# Side-chain changes in a helical minibinder against a VRR-NUC domain protein

The starting design was a 63-residue minibinder that laid two helices against a largely helical face of its target, a VRR-NUC domain-containing protein from Eubacteriales. All structures and binding outcomes described here were computed by a predictive model, not measured.

Target sequence: MLTIKESQEQAWLFQWAGYYEQRFPELRLLFHVPNGGRREKREAASLKRQGVKAGVPDLVLPSPHGGYCGLYIELKAGKNKTSKEQDEWIELLKEQGYFVTVCYGWREAADTIENYLMQPRTTILKNIS

Starting design: MFELTEEEIQSILIVLNILEQYLEAVKDGNEKRAKKAYKDLVGLSIEYAKQIAKRYKEYKEEQ

Structure prediction before any mutation:
Amino acid sequence: MLTIKESQEQAWLFQWAGYYEQRFPELRLLFHVPNGGRREKREAASLKRQGVKAGVPDLVLPSPHGGYCGLYIELKAGKNKTSKEQDEWIELLKEQGYFVTVCYGWREAADTIENYLMQPRTTILKNIS
Amino acid sequence: MFELTEEEIQSILIVLNILEQYLEAVKDGNEKRAKKAYKDLVGLSIEYAKQIAKRYKEYKEEQ
């Protein structure tokens, strides 16, 4: 019964991010896509009509580094496998120039984010007008 | 009555998780994981403990 849920792993990751924000200011941009969870059939249909899509990775860091447009992470607890929809999203996002990976537990995700942020910023046009 | 906030409880839980990661890494001889966990023990975990201890001391001084 000592199963660590994905929600706990996500919470711990954001505690880590909060502590390290002063070292890596880009961590302000890390956010969670709340696609998971059990839903009533009517609610699921309504959210789908509003654009909620199965399989979108849980975590987004929209800060371009290492030649990539940004970072997507699918965070898993334990040994949970990615779904067919998750695998399809991962491939589509890679084709768009994102760094996309699956991480097991908050430690692996934090290491991935740190290594990603250690890379030089990708040179891109900014929308500053 | 001094009570831990939900955020302080979550801080304790992550500290215990980091400690467990460190102890497992040492047991397994995994130096890379042990160094990563140790980094967070000396930084993040100590800082959370200091924040809780500070709030408790302030509470006791107001008694």
């Amino acid at each position: 019964m000592l199963t660590i849920k994905e929600s706990q792993e996500q919470a711990w990751l954001f505690q880590w991010a909060g502590y390290y924000e002063q070292r890596f200011p880009e961590l302000r941009l890390l956010f969670h896509v709340p696609n998971g969870g059990r839903r009533e059939k009517r609610e699921a249909a309504s959210l789908k009509r509003q654009g909620v899509k199965a399989g979108v990775p849980d975590l987004v860091l929209p800060s371009p580094h290492g030649g990539y447009c940004g970072l997507y992470i699918e965070l898993k607890a334990g040994k949970n496998k990615t779904s067919k929809e998750q695998d399809e999203w991962i491939e589509l996002l890679k084709e768009q120039g994102y760094f996309v990976t699956v991480c097991y537990g908050w430690r692996e995700a934090a290491d991935t984010i740190e290594n990603y942020l250690m890379q030089p910023r990708t040179t891109i046009l900014k929308n500053i007008s | 009555m001094f009570e831990l906030t939900e955020e302080e409880i979550q801080s304790i839980l992550i500290v215990l998780n980091i400690l467990e990661q460190y102890l497992e890494a040492v047991k397994d001889g995994n130096e890379k994981r042990a160094k990563k966990a140790y980094k967070d023990l000396v930084g993040l975990s100590i800082e959370y403990a200091k924040q809780i201890a500070k709030r408790y001391k302030e509470y006791k001084e107001e008694q």

On the binder's first helix, Leu13, Ile14, Asn17 and Ile18 gathered around target Trp12 and Trp106, while Gln10, Ser11 and Gln21 hydrogen-bonded to target Gln8, Gln15 and Arg107, respectively. On the second helix, Lys36, Lys39 and Asp40 formed salt bridges with target Asp111, Glu114 and Arg107. Further along, binder Leu44 lay against target Trp16 and Tyr19, and binder Tyr48 reached the backbone of target Gln15. All changes below were made in the binder, each to the best design so far.

## 1. p.Gln10His and p.Asp40Trp

The mutant carrying p.Gln10His and p.Asp40Trp underperformed the starting design in silico and was dropped. Gln10 had hydrogen-bonded to target Gln8, and Asp40 had engaged target Tyr20 and Arg107. A bulky, neutral indole cannot replace a salt bridge, but the mutant could not be placed reliably, and neither change could be blamed alone.

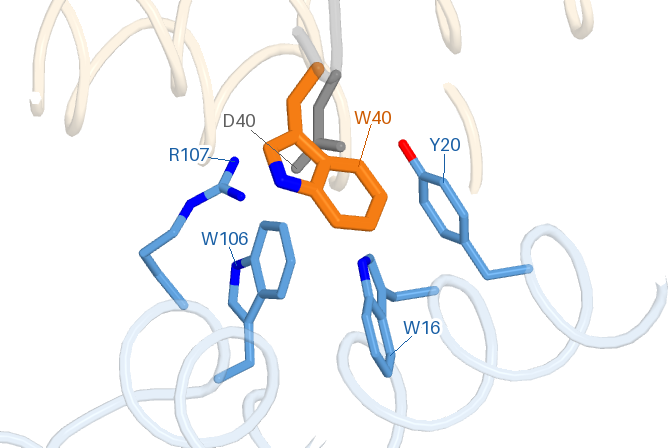
The p.Asp40Trp change is overlaid on the earlier design's pose near target Tyr20 and Arg107, with the old side chain gray, the new one orange and target residues blue. Throughout, dashed lines are the polar contacts of just the one model drawn; only those that persist from model to model count as bonds in the text.

## 2. p.Leu13Trp and p.Ile18Trp

Computed binding went down with p.Leu13Trp and p.Ile18Trp, so the starting design stood. The original first-helix side chains had rested on target Trp12 and Trp106, respectively. Larger rings may have crowded these tryptophans, although the modelled complex was too uncertain to show this.

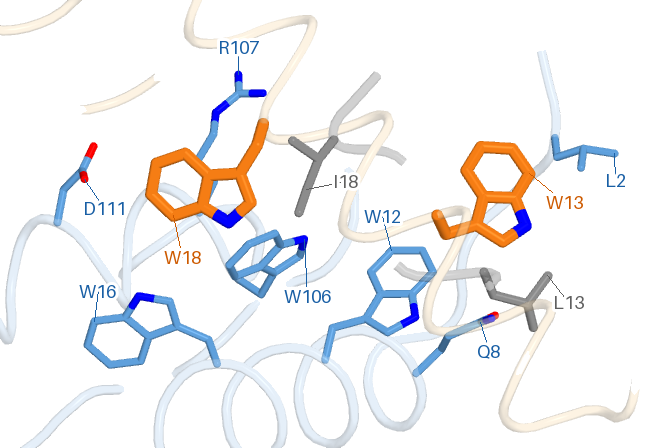
The p.Leu13Trp and p.Ile18Trp changes are shown with target Trp12, Trp16 and Trp106.

## 3. p.Ile14Phe and p.Asp40Tyr

Together, p.Ile14Phe and p.Asp40Tyr left computed binding about the same, and neither was kept. Phe14 retained isoleucine's contacts with target Trp12, Gln15 and Trp106 and added Trp16. Tyr40 gave up the bonds to target Arg107 and Tyr20, instead hydrogen-bonding to Trp16 and settling against Trp16, Tyr20 and Trp106. Binder Leu13 also lost contact with target Trp12. New aromatic packing may have roughly offset the losses.

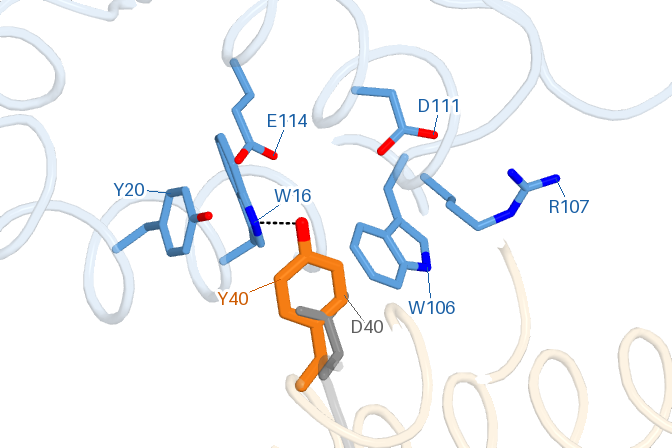
The p.Asp40Tyr change appears among target Trp16, Tyr20, Trp106 and Arg107.

## 4. p.Ala37Leu and p.Tyr48Met

The combination of p.Ala37Leu and p.Tyr48Met was inferior to the starting design by the score and was discarded. On the second helix, Ala37 had only grazed target Arg107, while Tyr48 had bonded to the backbone of target Gln15. Methionine lacks tyrosine's hydroxyl, but without a dependable model of the complex, the cause remained open.

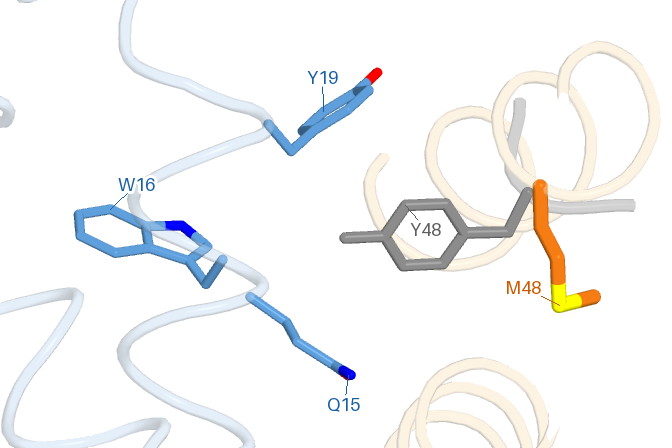
The p.Tyr48Met change is drawn with target Gln15, Trp16 and Tyr19.

## 5. p.Ile14Met

On its own, p.Ile14Met was predicted to boost binding, and this mutant became the best design so far. Met14 kept the contacts with target Trp12, Gln15 and Trp106 and extended to Trp16. Its longer, flexible chain probably filled the space among the tryptophans better than branched isoleucine, outweighing the loss of binder Tyr48's bond to the target backbone.

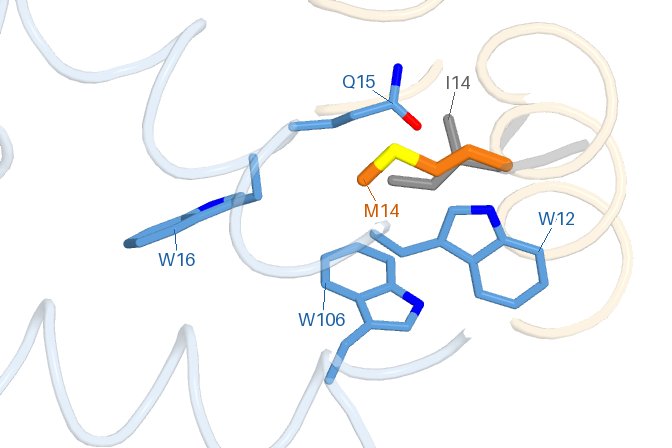
Target Trp12, Gln15, Trp16 and Trp106 are shown around p.Ile14Met.

## 6. p.Lys36Arg

Computed binding went up with p.Lys36Arg, which was carried forward alongside Met14. Lys36 had formed salt bridges with target Asp111 and Glu114. Arg36 kept the bridge to Asp111 and added hydrogen bonds to that residue's backbone and to target Asn115, plausibly because its guanidinium group offers several donors. Binder Arg33 also gained a salt bridge to target Asp111, which may have contributed.

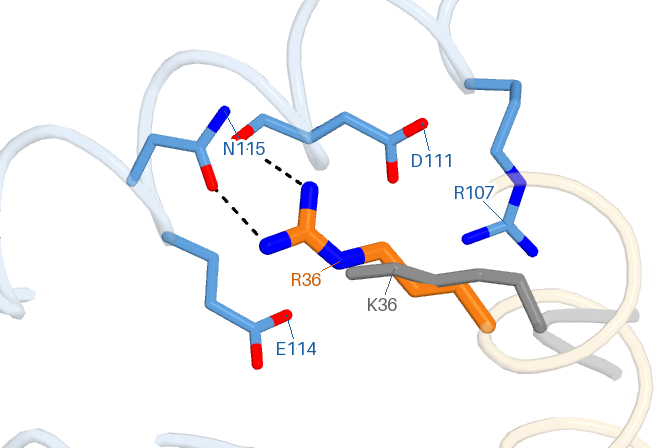
The p.Lys36Arg change is shown beside target Asp111, Glu114 and Asn115.

## 7. p.Gln21Ala

The p.Gln21Ala mutant underperformed the best design so far in silico, and glutamine stayed. Gln21 had leaned on target Trp106 and Arg107 and hydrogen-bonded to the latter, whereas alanine retained only packing against Arg107. Binder Arg33 also lost its contacts with target Arg107 and Asp111. Position 21 appeared to benefit from both reach and a polar tip.

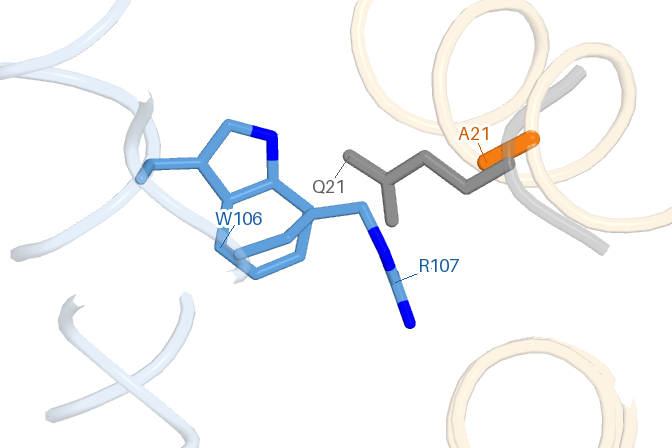
The p.Gln21Ala change appears with target Trp106 and Arg107.

## 8. p.Tyr48Val

The change p.Tyr48Val was predicted to diminish binding and was not retained. In the best design so far, Tyr48 hydrogen-bonded to target Gln15, which the short, nonpolar valine scarcely reached. Binder Leu44 gained contact with target Trp16, but binder Gln21 parted from target Trp106. The missing hydrogen bond may have mattered in this particular background.

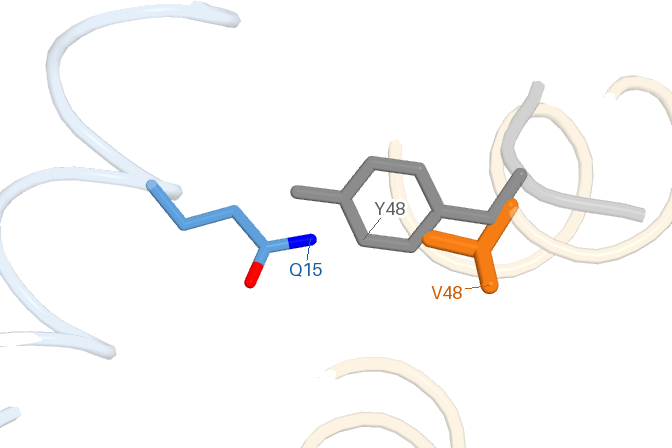
The p.Tyr48Val change is drawn with target Gln15.

## 9. p.Gln10Asn and p.Leu44Phe

With p.Gln10Asn and p.Leu44Phe, the mutant was superior by the score and became the best design so far. Leu44 had by then contacted only target Tyr19, while Phe44 spanned Trp16, Tyr19 and Tyr20. The shorter Asn10 kept a backbone hydrogen bond with target Trp12 but lost the bond to Gln8. A broad ring would be expected to suit that aromatic patch, although this pairing did not separate the two contributions.

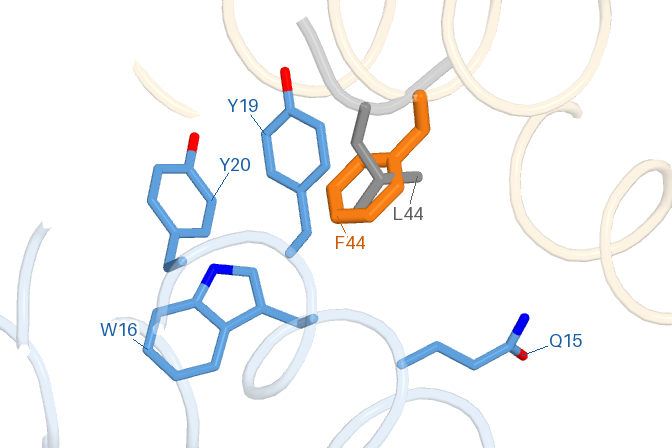
The p.Leu44Phe change is shown with target Gln15, Trp16, Tyr19 and Tyr20.

## 10. p.Met14Ile

Computed binding went down sharply with the reversion p.Met14Ile, so methionine remained. Isoleucine still touched target Trp12 and Trp106 but no longer reached Gln15 or Trp16. As a single change, this supported the inference from mutant 5 that position 14 benefits from a side chain long enough to span the tryptophan cluster.

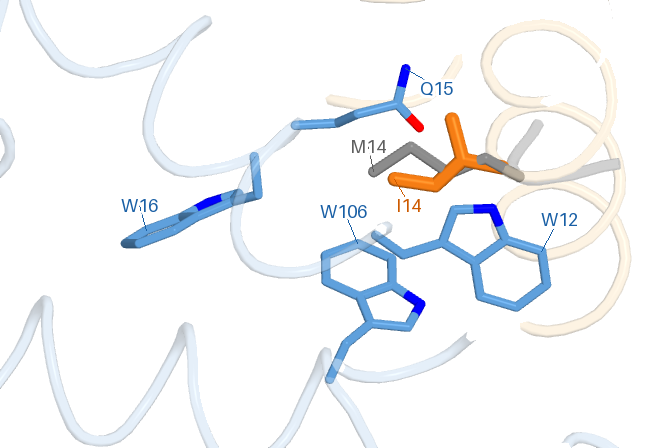
The p.Met14Ile change appears amid target Trp12, Gln15, Trp16 and Trp106.

## 11. p.Arg33Leu

The p.Arg33Leu mutant was about level with the best design so far by the score and was not adopted. Arg33, on the second helix, now only brushed target Arg107, and leucine packed against it. That extra contact brought no evident benefit, suggesting a peripheral position.

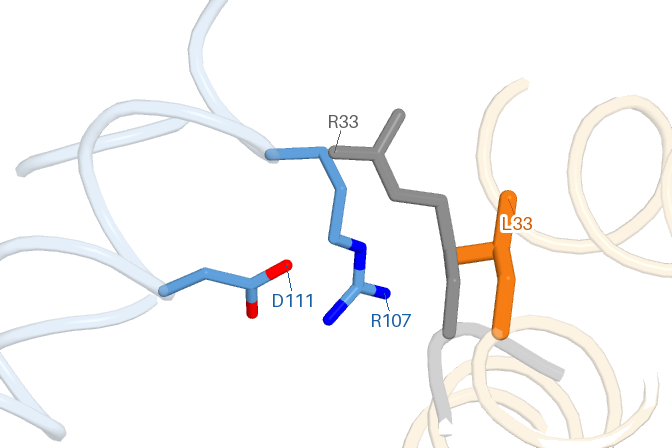
The p.Arg33Leu change is drawn with target Arg107 and Asp111.

## 12. p.Gln21Val and p.Arg36Ile

Introducing p.Gln21Val with p.Arg36Ile was predicted to diminish binding, and both were set aside. Val21 stayed against target Arg107 without glutamine's hydrogen bond. Ile36 lost arginine's packing and salt bridge with target Asp111 and made little contact at all. Branched hydrocarbons seemed poorly matched to this charged region, though their separate costs were unknown.

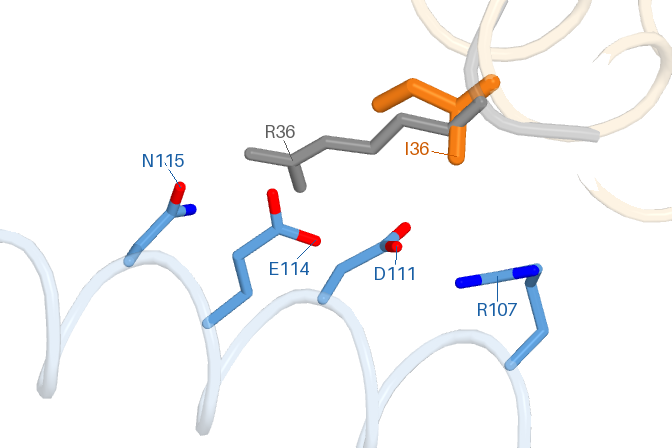
The p.Arg36Ile change appears with target Arg107, Asp111, Glu114 and Asn115.

## 13. p.Ile18Val and p.Phe44Met

The mutant bearing p.Ile18Val and p.Phe44Met was inferior by the score and was dropped. Val18, like isoleucine, rested on target Trp106. Met44 held target Tyr19 but lost phenylalanine's contacts with Trp16 and Tyr20. Reduced coverage of the aromatic patch was a plausible cause, but the smaller valine could also have contributed.

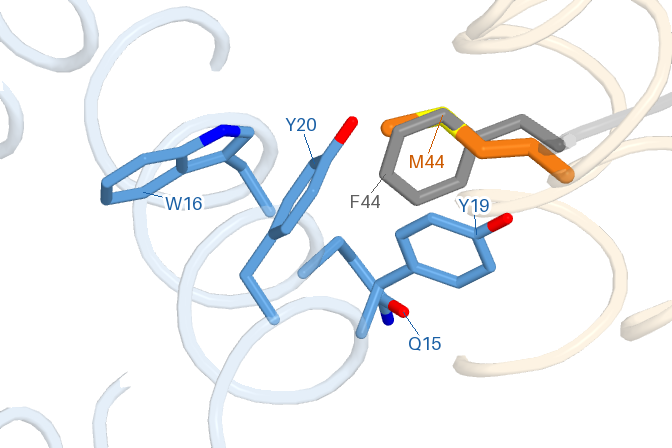
Target Gln15, Trp16, Tyr19 and Tyr20 are shown with p.Phe44Met.

## 14. p.Met14Phe and p.Phe44Leu

Combining p.Met14Phe with p.Phe44Leu gave a mutant that underperformed in silico, leaving the best design so far unchanged. Phe14 touched the same target residues as methionine, whereas Leu44 lost target Trp16 and Tyr20 and retained only Tyr19. A new salt bridge from binder Arg36 to target Glu114 evidently did not compensate. The pattern at position 44 echoed mutant 13, again with an accompanying change.

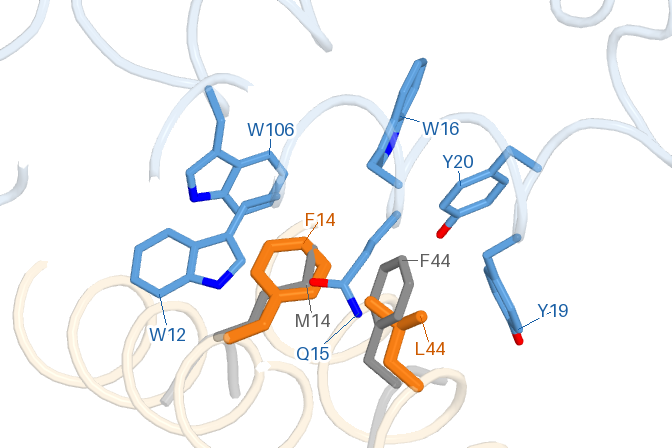
The p.Met14Phe and p.Phe44Leu changes are drawn with target Trp12, Trp16, Tyr19, Tyr20 and Trp106.

## 15. p.Met14Phe and p.Arg36Lys

Computed binding held roughly steady with p.Met14Phe and p.Arg36Lys, and the pair was not kept. Phe14 again matched methionine's contacts. Lys36 gave up packing against target Asp111 but formed salt bridges with both Asp111 and Glu114. Unless opposing effects cancelled, phenylalanine was tolerated at position 14, which would point toward Leu44 as the liability in mutant 14.

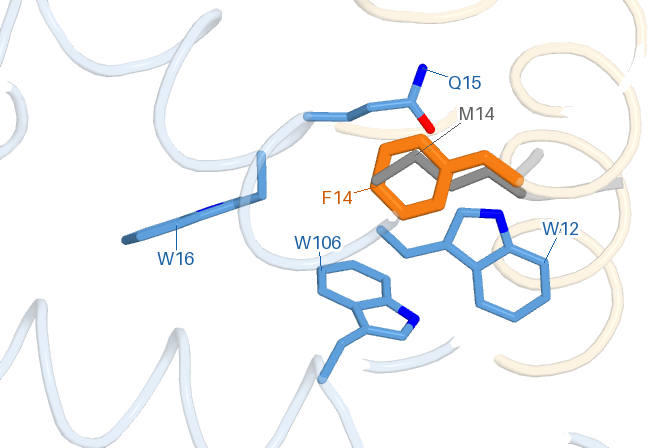
The p.Met14Phe change is shown among target Trp12, Gln15, Trp16 and Trp106.

## 16. p.Arg36Lys and p.Tyr48Thr

The mutant with p.Arg36Lys and p.Tyr48Thr outperformed the best design so far in silico and replaced it. Lys36 paired with target Asp111 and Glu114, where arginine had paired only with Asp111. Tyr48 by now made only glancing contact with target Gln15, as did threonine, so there was no hydrogen bond to lose as there had been in mutant 8. The contacts did not fully explain the gain, since arginine had been favored in mutant 6.

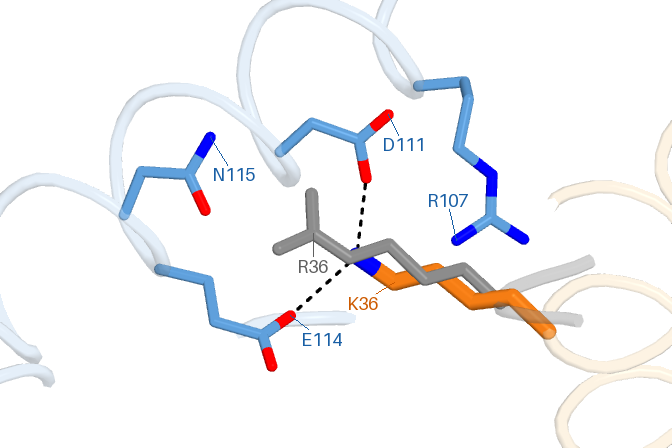
The p.Arg36Lys change is drawn beside target Arg107, Asp111, Glu114 and Asn115.

## 17. p.Ala37Leu

Made alone, p.Ala37Leu sent computed binding down, and alanine was retained. Leucine packed against target Arg107, which alanine had hardly reached, so lost contact was not the explanation. Extra bulk may have been awkward beside an arginine already engaged by binder Gln21 and Asp40, and might also have hampered mutant 4.

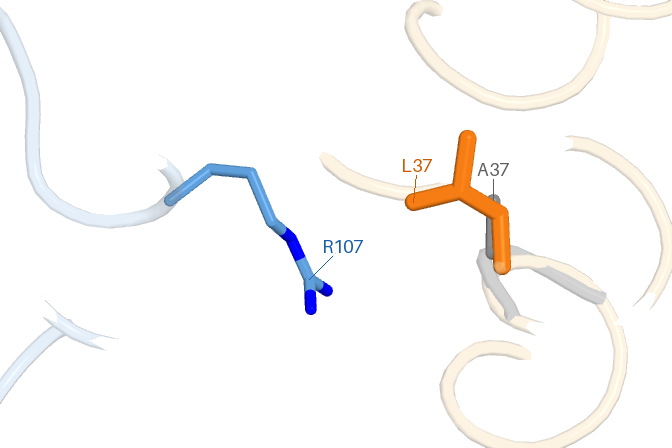
The p.Ala37Leu change appears next to target Arg107.

## 18. p.Ile18Met and p.Phe44Tyr

The pairing of p.Ile18Met and p.Phe44Tyr was far inferior by the score and was rejected. Met18 preserved contact with target Trp106. Phe44 had covered target Gln15, Trp16, Tyr19 and Tyr20, but Tyr44 met only Tyr19. Binder Met14 also lost target Gln15, and binder Lys36 lost its bridge to target Asp111. The added hydroxyl, which is costly to bury unpaired, may have displaced the ring, although an effect of Met18 could not be excluded.

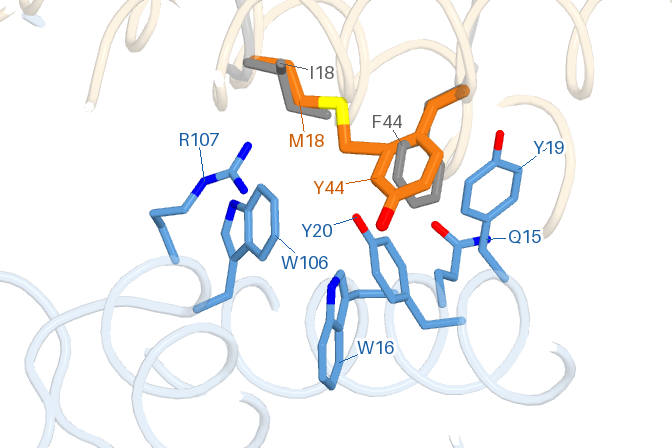
The p.Phe44Tyr and p.Ile18Met changes are shown with target Gln15, Trp16, Tyr19, Tyr20 and Trp106.

## The final design and what the predictions favored

The best design overall was mutant 16, which carried p.Gln10Asn, p.Ile14Met, p.Leu44Phe and p.Tyr48Thr, with position 36 returned to lysine. It far outperformed the starting design in silico, and its interface was predicted with confidence.

Final design: MFELTEEEINSILMVLNILEQYLEAVKDGNEKRAKKAYKDLVGFSIETAKQIAKRYKEYKEEQ

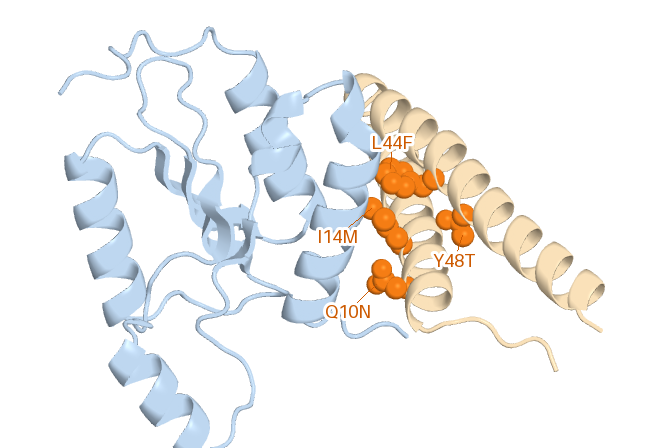
The whole final complex is shown with the target pale blue, the binder pale orange and side chains that differ from the start as orange spheres.

The predictions favored a binder that covered the target's aromatic face with nonpolar side chains of sufficient reach. At binder position 14, methionine spanned target Trp12, Gln15, Trp16 and Trp106; phenylalanine appeared tolerable, while isoleucine was clearly disfavored. At position 44, phenylalanine best covered target Trp16, Tyr19 and Tyr20. Mutants with leucine, methionine or tyrosine there all fared worse, though each comparison included another change. Binder Leu13, Asn17 and Ile18 completed the contacts with the tryptophans.

Around this core, the predictions favored polar partners: binder Gln21 and Asp40 for target Arg107, lysine or arginine at position 36 for the acidic patch around target Asp111, and small hydrogen-bonding residues at positions 10 and 11 for target Gln8 and Gln15. Position 33 tolerated leucine, and the preference at position 48 appeared to depend on background. The results argued against shortening Gln21 to a nonpolar residue or enlarging Ala37 to leucine and, less certainly, against removing the charge at position 36 or placing tryptophan at positions 13, 18 or 40.